# Designing a minibinder against a G39P domain protein from Phascolarctobacterium

How can a small helical protein cover a surface that mixes oily side chains, charged groups and exposed loop backbone? It must fill hydrophobic spaces without crowding them and find partners for the polar groups it buries. That is the problem posed by this target, a Phascolarctobacterium protein containing a replicative helicase inhibitor G39P N-terminal domain.

The target sequence, possibly just one domain of the protein, is: MERPYVFMQRALVTFKAAGLHSPLAGPSQEEFWLQLWVERYGALEASLFTGCVKKLAGERYFPRLHDMDEAVQDAQKRLLLARRRTQEHRADCHEPDLFDQANSKRRVRELIEHLEKKFTLAAGQ

The starting binder, 63 residues forming two helices, is: SRLDRIYDELYAEFMAGLHPLYVEVRAAHGGNPGVDRQLLRIFLDGQDEFERRMRELKRRFAQ

This is the structural model for those sequences.
Amino acid sequence: MERPYVFMQRALVTFKAAGLHSPLAGPSQEEFWLQLWVERYGALEASLFTGCVKKLAGERYFPRLHDMDEAVQDAQKRLLLARRRTQEHRADCHEPDLFDQANSKRRVRELIEHLEKKFTLAAGQ
Amino acid sequence: SRLDRIYDELYAEFMAGLHPLYVEVRAAHGGNPGVDRQLLRIFLDGQDEFERRMRELKRRFAQ
């Protein structure tokens, strides 16, 4: 069993030590970031994860989820093993709902729709 | 680019918008780890949809 949280804490330290400006305003937002990264990247092979972190630490900006997604996709292409297989395996593992998710899904959808409108307005002018 | 700067700001707003929901749901369920994981999966599915829509909008406004 891996210790994914520790790897994510190391990643955060690495990005800060590289001088990347962190957008995370305090411990609560850092904990949220760590939990998101654990859920999305915690199953990655450790050497692949570490390589992606080192690559992103050499970039100009604090990495976002899509930055890491691209780094992982590039690394997986070189190994000829698709991130898609990992996602397909996870999708095949159907878990029963542990809470009523409808309100949370609705609020996320509404946030996305709100931001889509903001993009359209800003890009149009 | 200008479209990339708009995206950067909205990405920050997306993440900031998710955080209160994370705190709220975690408090409502006593920090149950299974609930937290399922909520984080909802957020990551939302991230994927947000990225898909932003990519489409950038494509539209680049022309």
């Amino acid at each position: 069993m891996e210790r994914p949280y520790v790897f994510m804490q190391r990643a955060l330290v690495t990005f800060k030590a590289a001088g990347l400006h962190s957008p995370l305003a305090g411990p609560s937002q850092e904990e949220f970031w760590l939990q998101l990264w654990v859920e999305r990247y915690g199953a990655l092979e450790a050497s692949l994860f570490t390589g992606c972190v080192k690559k992103l630490a050499g970039e100009r900006y604090f990495p976002r989820l899509h930055d890491m997604d691209e780094a992982v996709q590039d690394a997986q292409k070189r190994l000829l093993l698709a991130r898609r297989r990992t996602q397909e395996h996870r999708a095949d593992c159907h878990e029963p709902d542990l809470f009523d998710q409808a309100n949370s899904k609705r609020r996320v959808r509404e946030l996305i729709e709100h931001l889509e409108k903001k993009f359209t307005l800003a890009a149009g002018q | 680019s200008r479209l990339d700067r708009i995206y950067d700001e909205l990405y920050a707003e997306f993440m900031a918008g998710l955080h209160p929901l994370y705190v709220e749901v975690r408090a409502a369920h006593g920090g149950n780890p299974g609930v937290d994981r399922q909520l984080l999966r909802i957020f990551l599915d939302g991230q994927d949809e947000f990225e898909r829509r932003m990519r489409e909008l950038k494509r539209r406004f680049a022309q």

All structures and binding outcomes here come from computation, not measurement. Each candidate carries mutations in the binder and is compared with the parent, the best design so far.

## The target's loops and C-terminal helix

What follows from mutating Gln38 to Lys and Leu44 to Ile? Gln38 hydrogen-bonds to target Gln101 and the backbone of Pro96 and Leu98, while Leu44 rests against target Leu36, Glu39 and Arg40.

Predicted binding is weaker, so the starting design remains the parent. Lys38 lies against target Glu95, Phe99 and Gln101 without those hydrogen bonds, and Ile44 hardly reaches its neighbors. Either loss could be responsible.

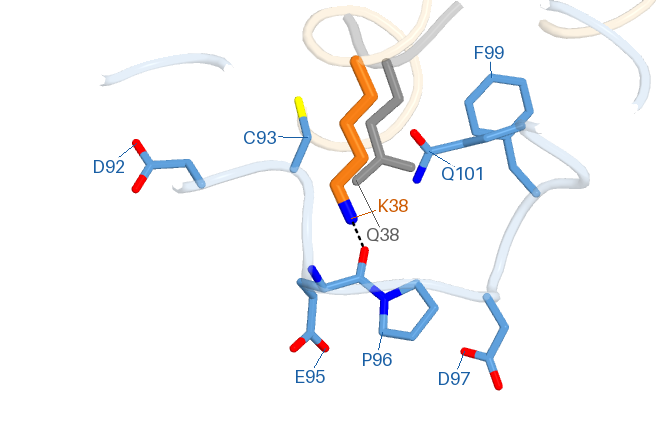
Gln38 to Lys near target Glu95, Phe99 and Gln101, with the old side chain gray, the new one orange and target residues blue. Dashes in these pictures mark polar contacts in a single prediction; the text goes by what most predictions agree on, which may be fewer bonds.

How does the binder fare with Leu3 to Tyr and Met15 to Ile? Leu3 touches target Phe119 and Ala123, and Met15 touches target Leu65.

Computed binding goes down, and the pair is dropped. Tyr3 keeps the same partners, but Ile15 exchanges target Leu65 for Phe32, and binder Tyr7 loses target His66. Isoleucine branches close to the backbone and may fit less well than flexible methionine, though the tyrosine could also contribute.

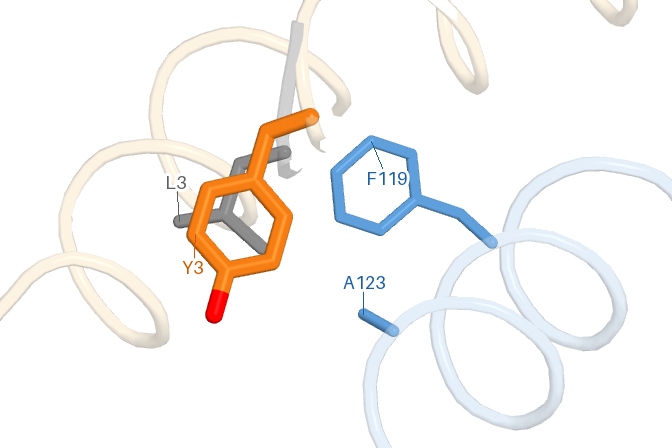
Leu3 to Tyr beside target Phe119 and Ala123.

What about Phe14 to Pro together with Lys58 to Asn? Phe14 sits against target Leu111, Ile112 and Leu115, and Lys58 against target Phe119.

The pair is predicted to be severely damaging and is discarded. No reliable pose emerges, so new contacts cannot be described. Proline is the likelier cause, since it removes an aromatic ring and lacks the backbone NH that a helix needs, but neither mutation is tested alone.

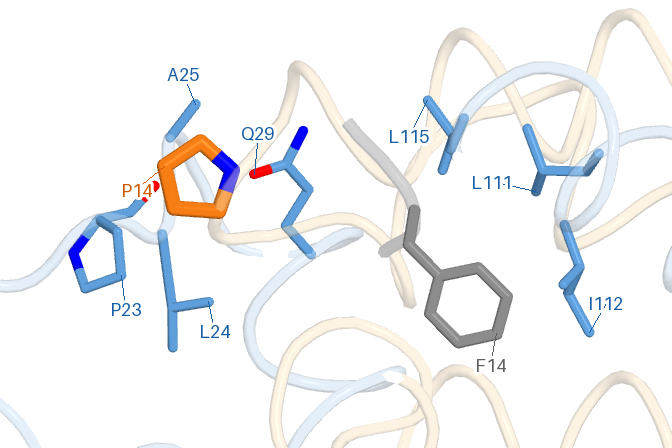
Phe14 to Pro, laid onto the parent's pose, near target Leu111, Ile112 and Leu115.

What happens with Gln38 to Phe and Arg53 to Asn? Gln38 holds its hydrogen bonds to the target loop, while Arg53 touches target Ile112 and forms a salt bridge with Glu116.

Predicted binding is much weaker, and the parent stays. Phe38 meets target Glu95, Pro96, Phe99 and Gln101 but cannot replace the amide's hydrogen bonds. Asn53 hydrogen-bonds to target Glu116 and no longer reaches Ile112. Both mutations give up polar interactions, which plausibly adds to the cost.

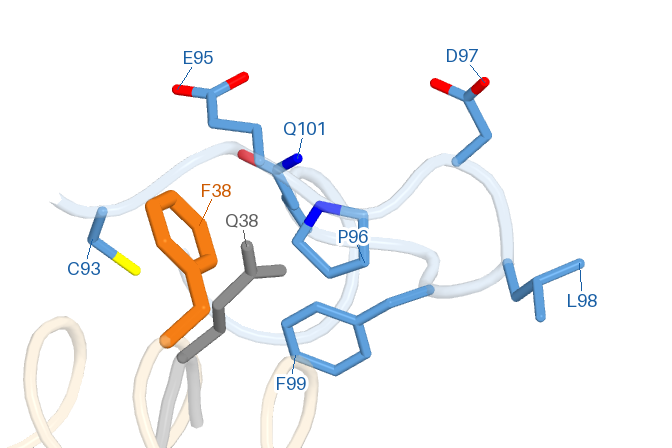
Gln38 to Phe among target Glu95, Pro96, Leu98, Phe99 and Gln101.

What does Asp8 to Ser do by itself? Asp8 forms a salt bridge with target Arg64.

This mutation is computed to be unfavorable and is not kept. Ser8 hydrogen-bonds to the same arginine, while binder Tyr7 loses target His66 and binder Leu10 loses target Leu115. A neutral hydroxyl probably steadies this region less well than a carboxylate.

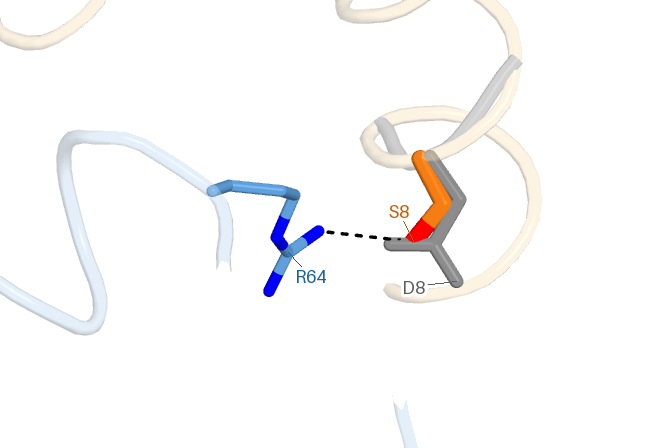
Asp8 to Ser beside target Arg64.

## The patch around target Phe32

What is the effect of His19 to Phe? His19 hydrogen-bonds to target Ser28 and lies against Ser28 and Phe32.

Computed binding goes up, making this candidate the parent. Phe19 gives up the hydrogen bond but touches target Ser28, Gln29 and Phe32. In this setting, broader nonpolar contact appears to outweigh the polar loss.

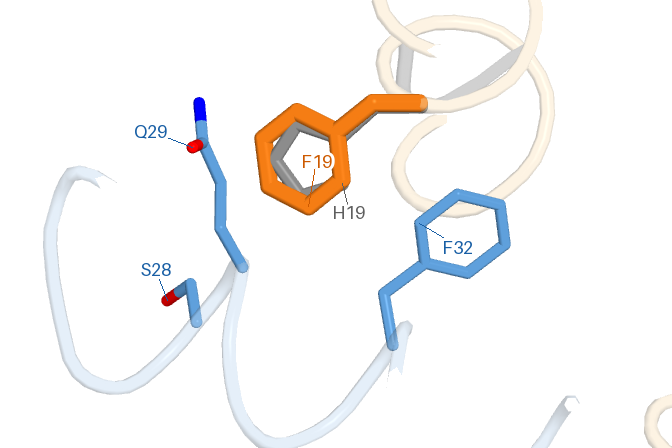
His19 to Phe beside target Ser28, Gln29 and Phe32.

How do Gly17 to Ala and Leu18 to Ala act together? Gly17 only grazes target Leu111, whereas Leu18 contacts target Phe32, Val108 and Leu111.

The pair is predicted to be advantageous, and both mutations pass into the parent. Ala17 rests on target Leu111, and Ala18 retains only Phe32. Binder Met15 gains target Leu24 and Phe32, and binder Tyr11 gains target Pro23, although some contacts elsewhere disappear. Removing leucine may let the helix settle differently, and alanine also suits a helix better than glycine does.

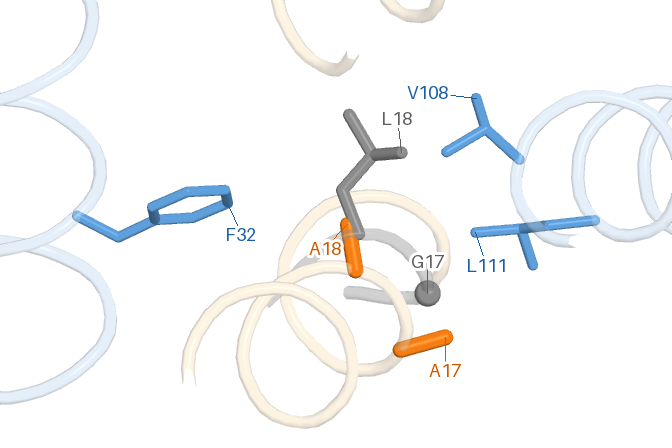
Leu18 to Ala and Gly17 to Ala near target Phe32, Val108 and Leu111.

What comes of Tyr7 to Glu with Met15 to Thr? In this parent, Tyr7 leans on target Arg64, and Met15 reaches target Leu24, Phe32 and Trp33.

Computed binding falls sharply, so neither is retained. Glu7 gains a salt bridge with target Arg64, but Thr15 touches only target Gln29. Leaving the hydrophobic cluster is a plausible cause, as is losing the tyrosine ring. A new salt bridge does not ensure a better design.

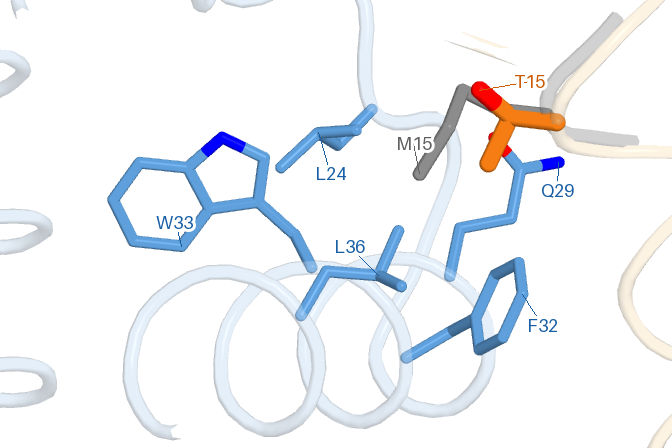
Met15 to Thr near target Leu24, Gln29, Phe32 and Trp33.

What if Ala17 to Gly and Phe19 to His restore the original residues? Ala17 touches target Leu111, and Phe19 touches target Ser28 and Phe32.

Predicted binding is stronger, and this candidate becomes the parent, with Ala18 retained. Gly17 has little contact with target Leu111, while His19 hydrogen-bonds to the backbone of target Ser28 and touches Gln29 and Phe32. Binder Tyr7, Asp8 and Tyr11 gain target His66, Tyr61 and Phe62, respectively. The best residue at 19 may depend on what occupies 18, although the two reversions are not separated.

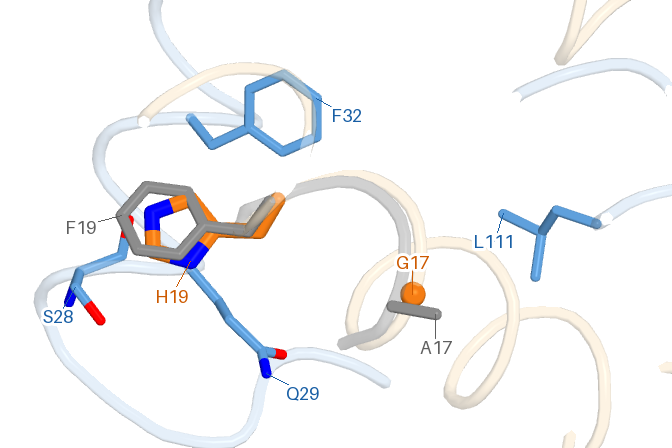
Phe19 to His and Ala17 to Gly near target Ser28, Gln29, Phe32 and Leu111.

## Around target Arg64 and Leu115

How does the interface respond to Tyr11 to Ser and Phe43 to Leu? Tyr11 contacts target Pro23, Phe62 and Arg64 and hydrogen-bonds to the backbone of Pro63. Phe43 contacts target Phe32 and Val108.

The pair is predicted to be tolerated, with no clear gain, so the parent stands. Ser11 merely brushes target Arg64, and Leu43 keeps only Phe32. The contacts do not explain why so much can be lost at so little cost.

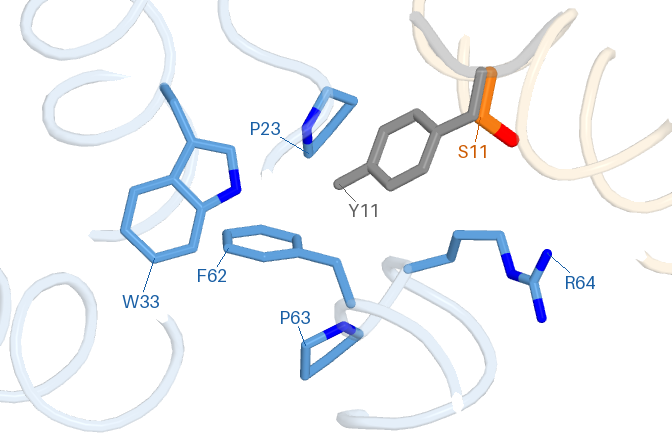
Tyr11 to Ser near target Pro23, Phe62, Pro63 and Arg64.

Where do Leu21 to Val and Glu51 to Arg lead? Leu21 touches target Arg107. Glu51 lies against target Arg64 and Leu65, hydrogen-bonding to the backbone of Leu65 and His66 and to the His66 side chain.

Computed binding goes down, and the candidate is set aside. Val21 touches target Ser104 and Arg107. Arg51 rests on target His66 and forms a salt bridge with Glu70, but the hydrogen bonds vanish. Arginine cannot accept them as a carboxylate does, which may explain the decline.

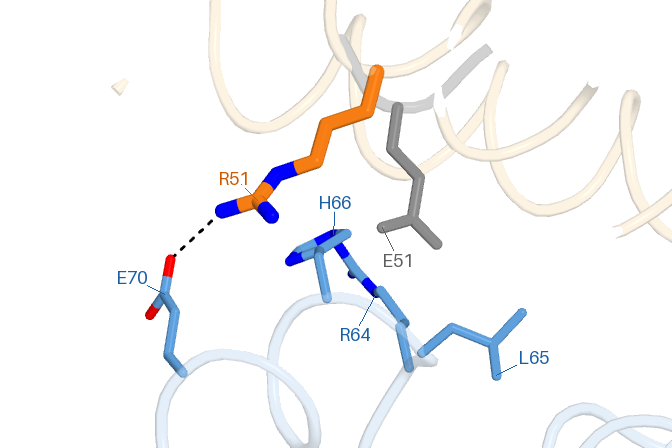
Glu51 to Arg near target Arg64, Leu65, His66 and Glu70.

What difference does Phe50 to Leu make? Phe50 lies against target Ile112 and Leu115.

Predicted binding is weaker, so phenylalanine stays. Leu50 has the same partners, yet binder Ile6, Tyr7 and Asp8 lose contacts with the target. The larger ring may fill this space better and help position the binder's other helix.

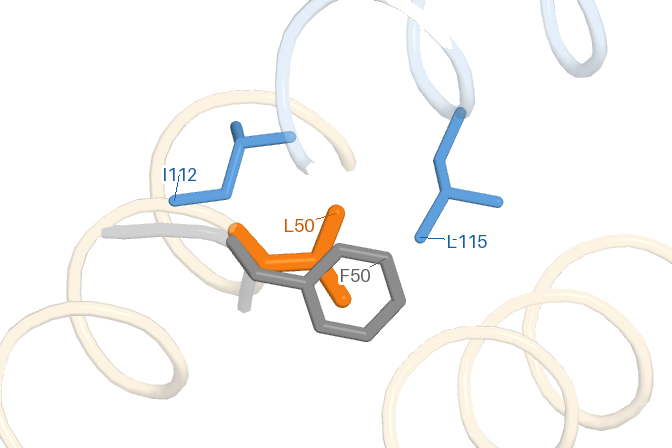
Phe50 to Leu beside target Ile112 and Leu115.

What results from Glu51 to Gln with Phe61 to Asp? Glu51 makes its hydrogen bonds to target Leu65 and His66, and Phe61 covers target Thr120 and Ala123.

The combination is computed to be strongly unfavorable and is rejected. Gln51 still touches target Leu65, but its hydrogen bonding shrinks to the His66 backbone. Asp61 makes no lasting contact. Both the thinner polar network and the lost nonpolar cover could contribute.

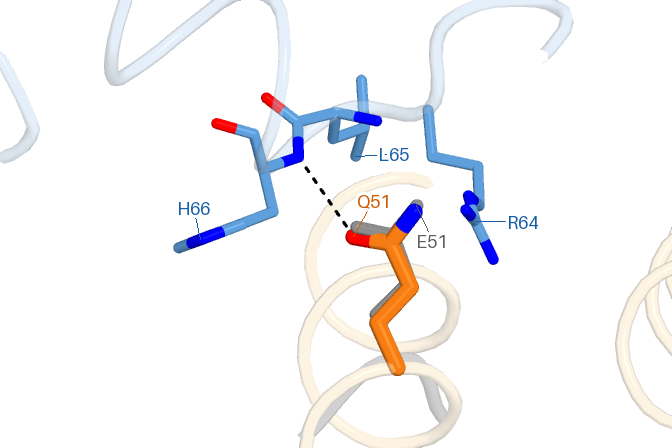
Glu51 to Gln near target Arg64, Leu65 and His66.

## Along the target's helical faces

And what of Phe61 to Ile alone, at the position touching target Thr120 and Ala123?

Computed binding is essentially unchanged, and the parent keeps Phe61. Ile61 contacts target Phe119 and Ala123, suggesting that a nonpolar side chain can serve here without being aromatic.

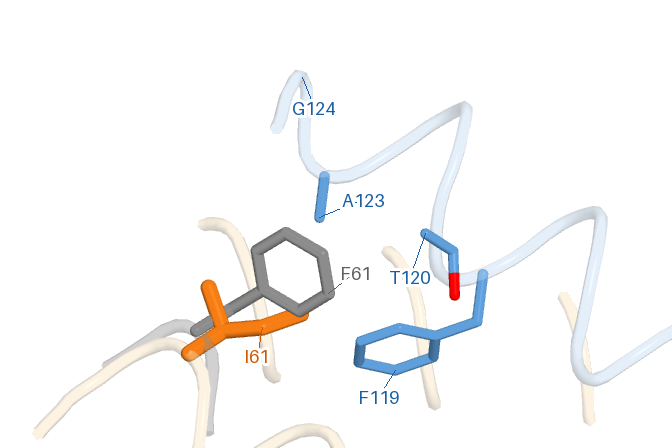
Phe61 to Ile near target Phe119, Thr120 and Ala123.

How do Gly34 to Ala and Leu44 to Ser compare with the parent? Gly34 skims target Leu98, while Leu44 contacts target Leu36, Glu39, Arg40 and Leu65.

The pair is predicted to be damaging and is not carried forward. Ala34 remains on the fringe of target Leu98, and Ser44 trades leucine's packing for a hydrogen bond to target Arg40. That trade is the likelier cause, consistent with the poor reach of isoleucine earlier.

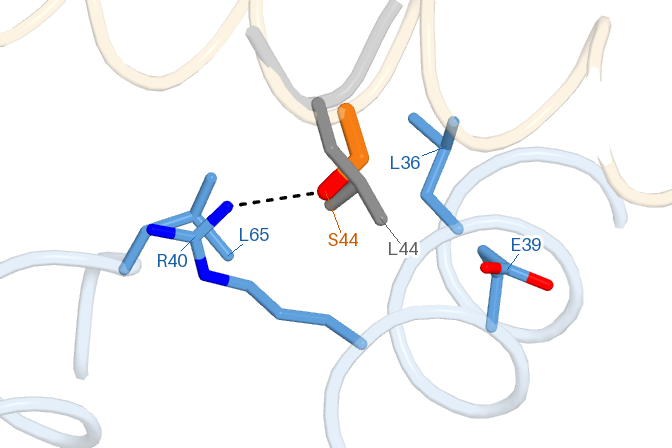
Leu44 to Ser near target Leu36, Glu39, Arg40 and Leu65.

What happens with Ala18 to Met and Leu39 to Ile? Ala18 touches target Phe32, and Leu39 touches target Phe99.

Predicted binding is about the same, leaving the parent in place. Each new side chain keeps its predecessor's partner. Position 18 therefore need not be tiny, and flexible methionine may adapt where branched leucine fits awkwardly.

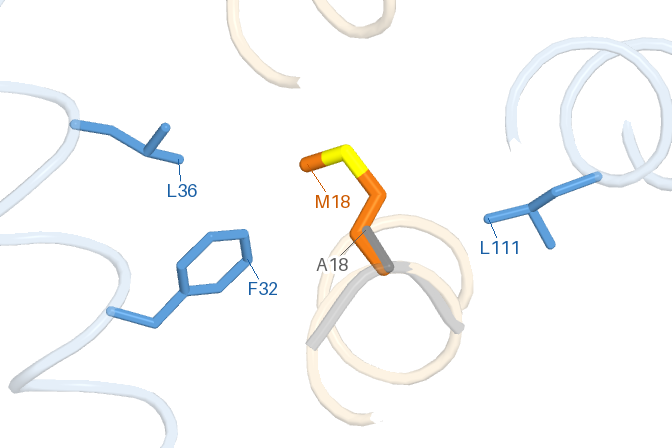
Ala18 to Met near target Phe32, Leu36 and Leu111.

## What the target wants from a binder

The best design overall is: SRLDRIYDELYAEFMAGAHPLYVEVRAAHGGNPGVDRQLLRIFLDGQDEFERRMRELKRRFAQ

It differs from the start only by Leu18 to Ala, yet its predicted binding is much stronger, and its interface is modelled with confidence.

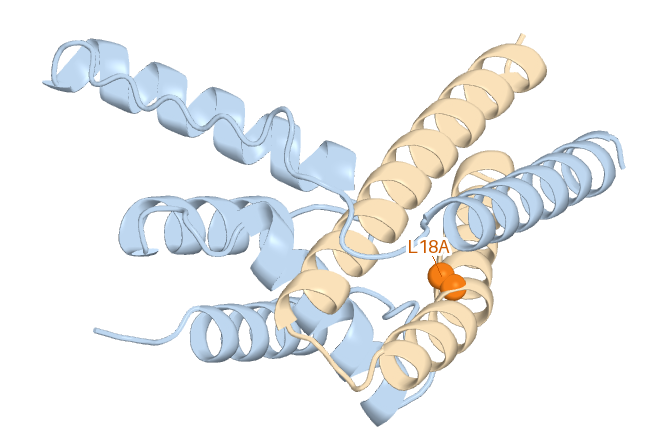
The final complex, with the target pale blue, the binder pale orange and the side chain that differs from the start as orange spheres.

The predictions favor alanine over leucine at binder position 18, beside target Phe32, with methionine apparently acceptable. Alongside Ala18, they prefer the pair Gly17 and His19 to Ala17 and Phe19.

Single mutations support an aromatic Phe50 against target Ile112 and Leu115, and an acidic Asp8, although in the final model it touches target Tyr61 instead of pairing with Arg64. Phenylalanine and isoleucine both suit binder position 61, near target Ala123.

Paired mutations give less certain guidance. They favor hydrophobic binder residues Phe14 against target Leu111 and Leu115, Met15 against Leu24, Phe32 and Trp33, and Leu44 against Leu36 and Leu65. They also favor hydrogen bonding from binder Gln38 to the target loop at Pro96 and Leu98, and from binder Glu51 to target Leu65 and His66. Binder positions 11, 39 and 43 appear more permissive.

The predictions argue against proline within the first helix, shorter or polar replacements at these hydrophobic contacts, and giving up backbone hydrogen bonds for extra bulk or a new salt bridge.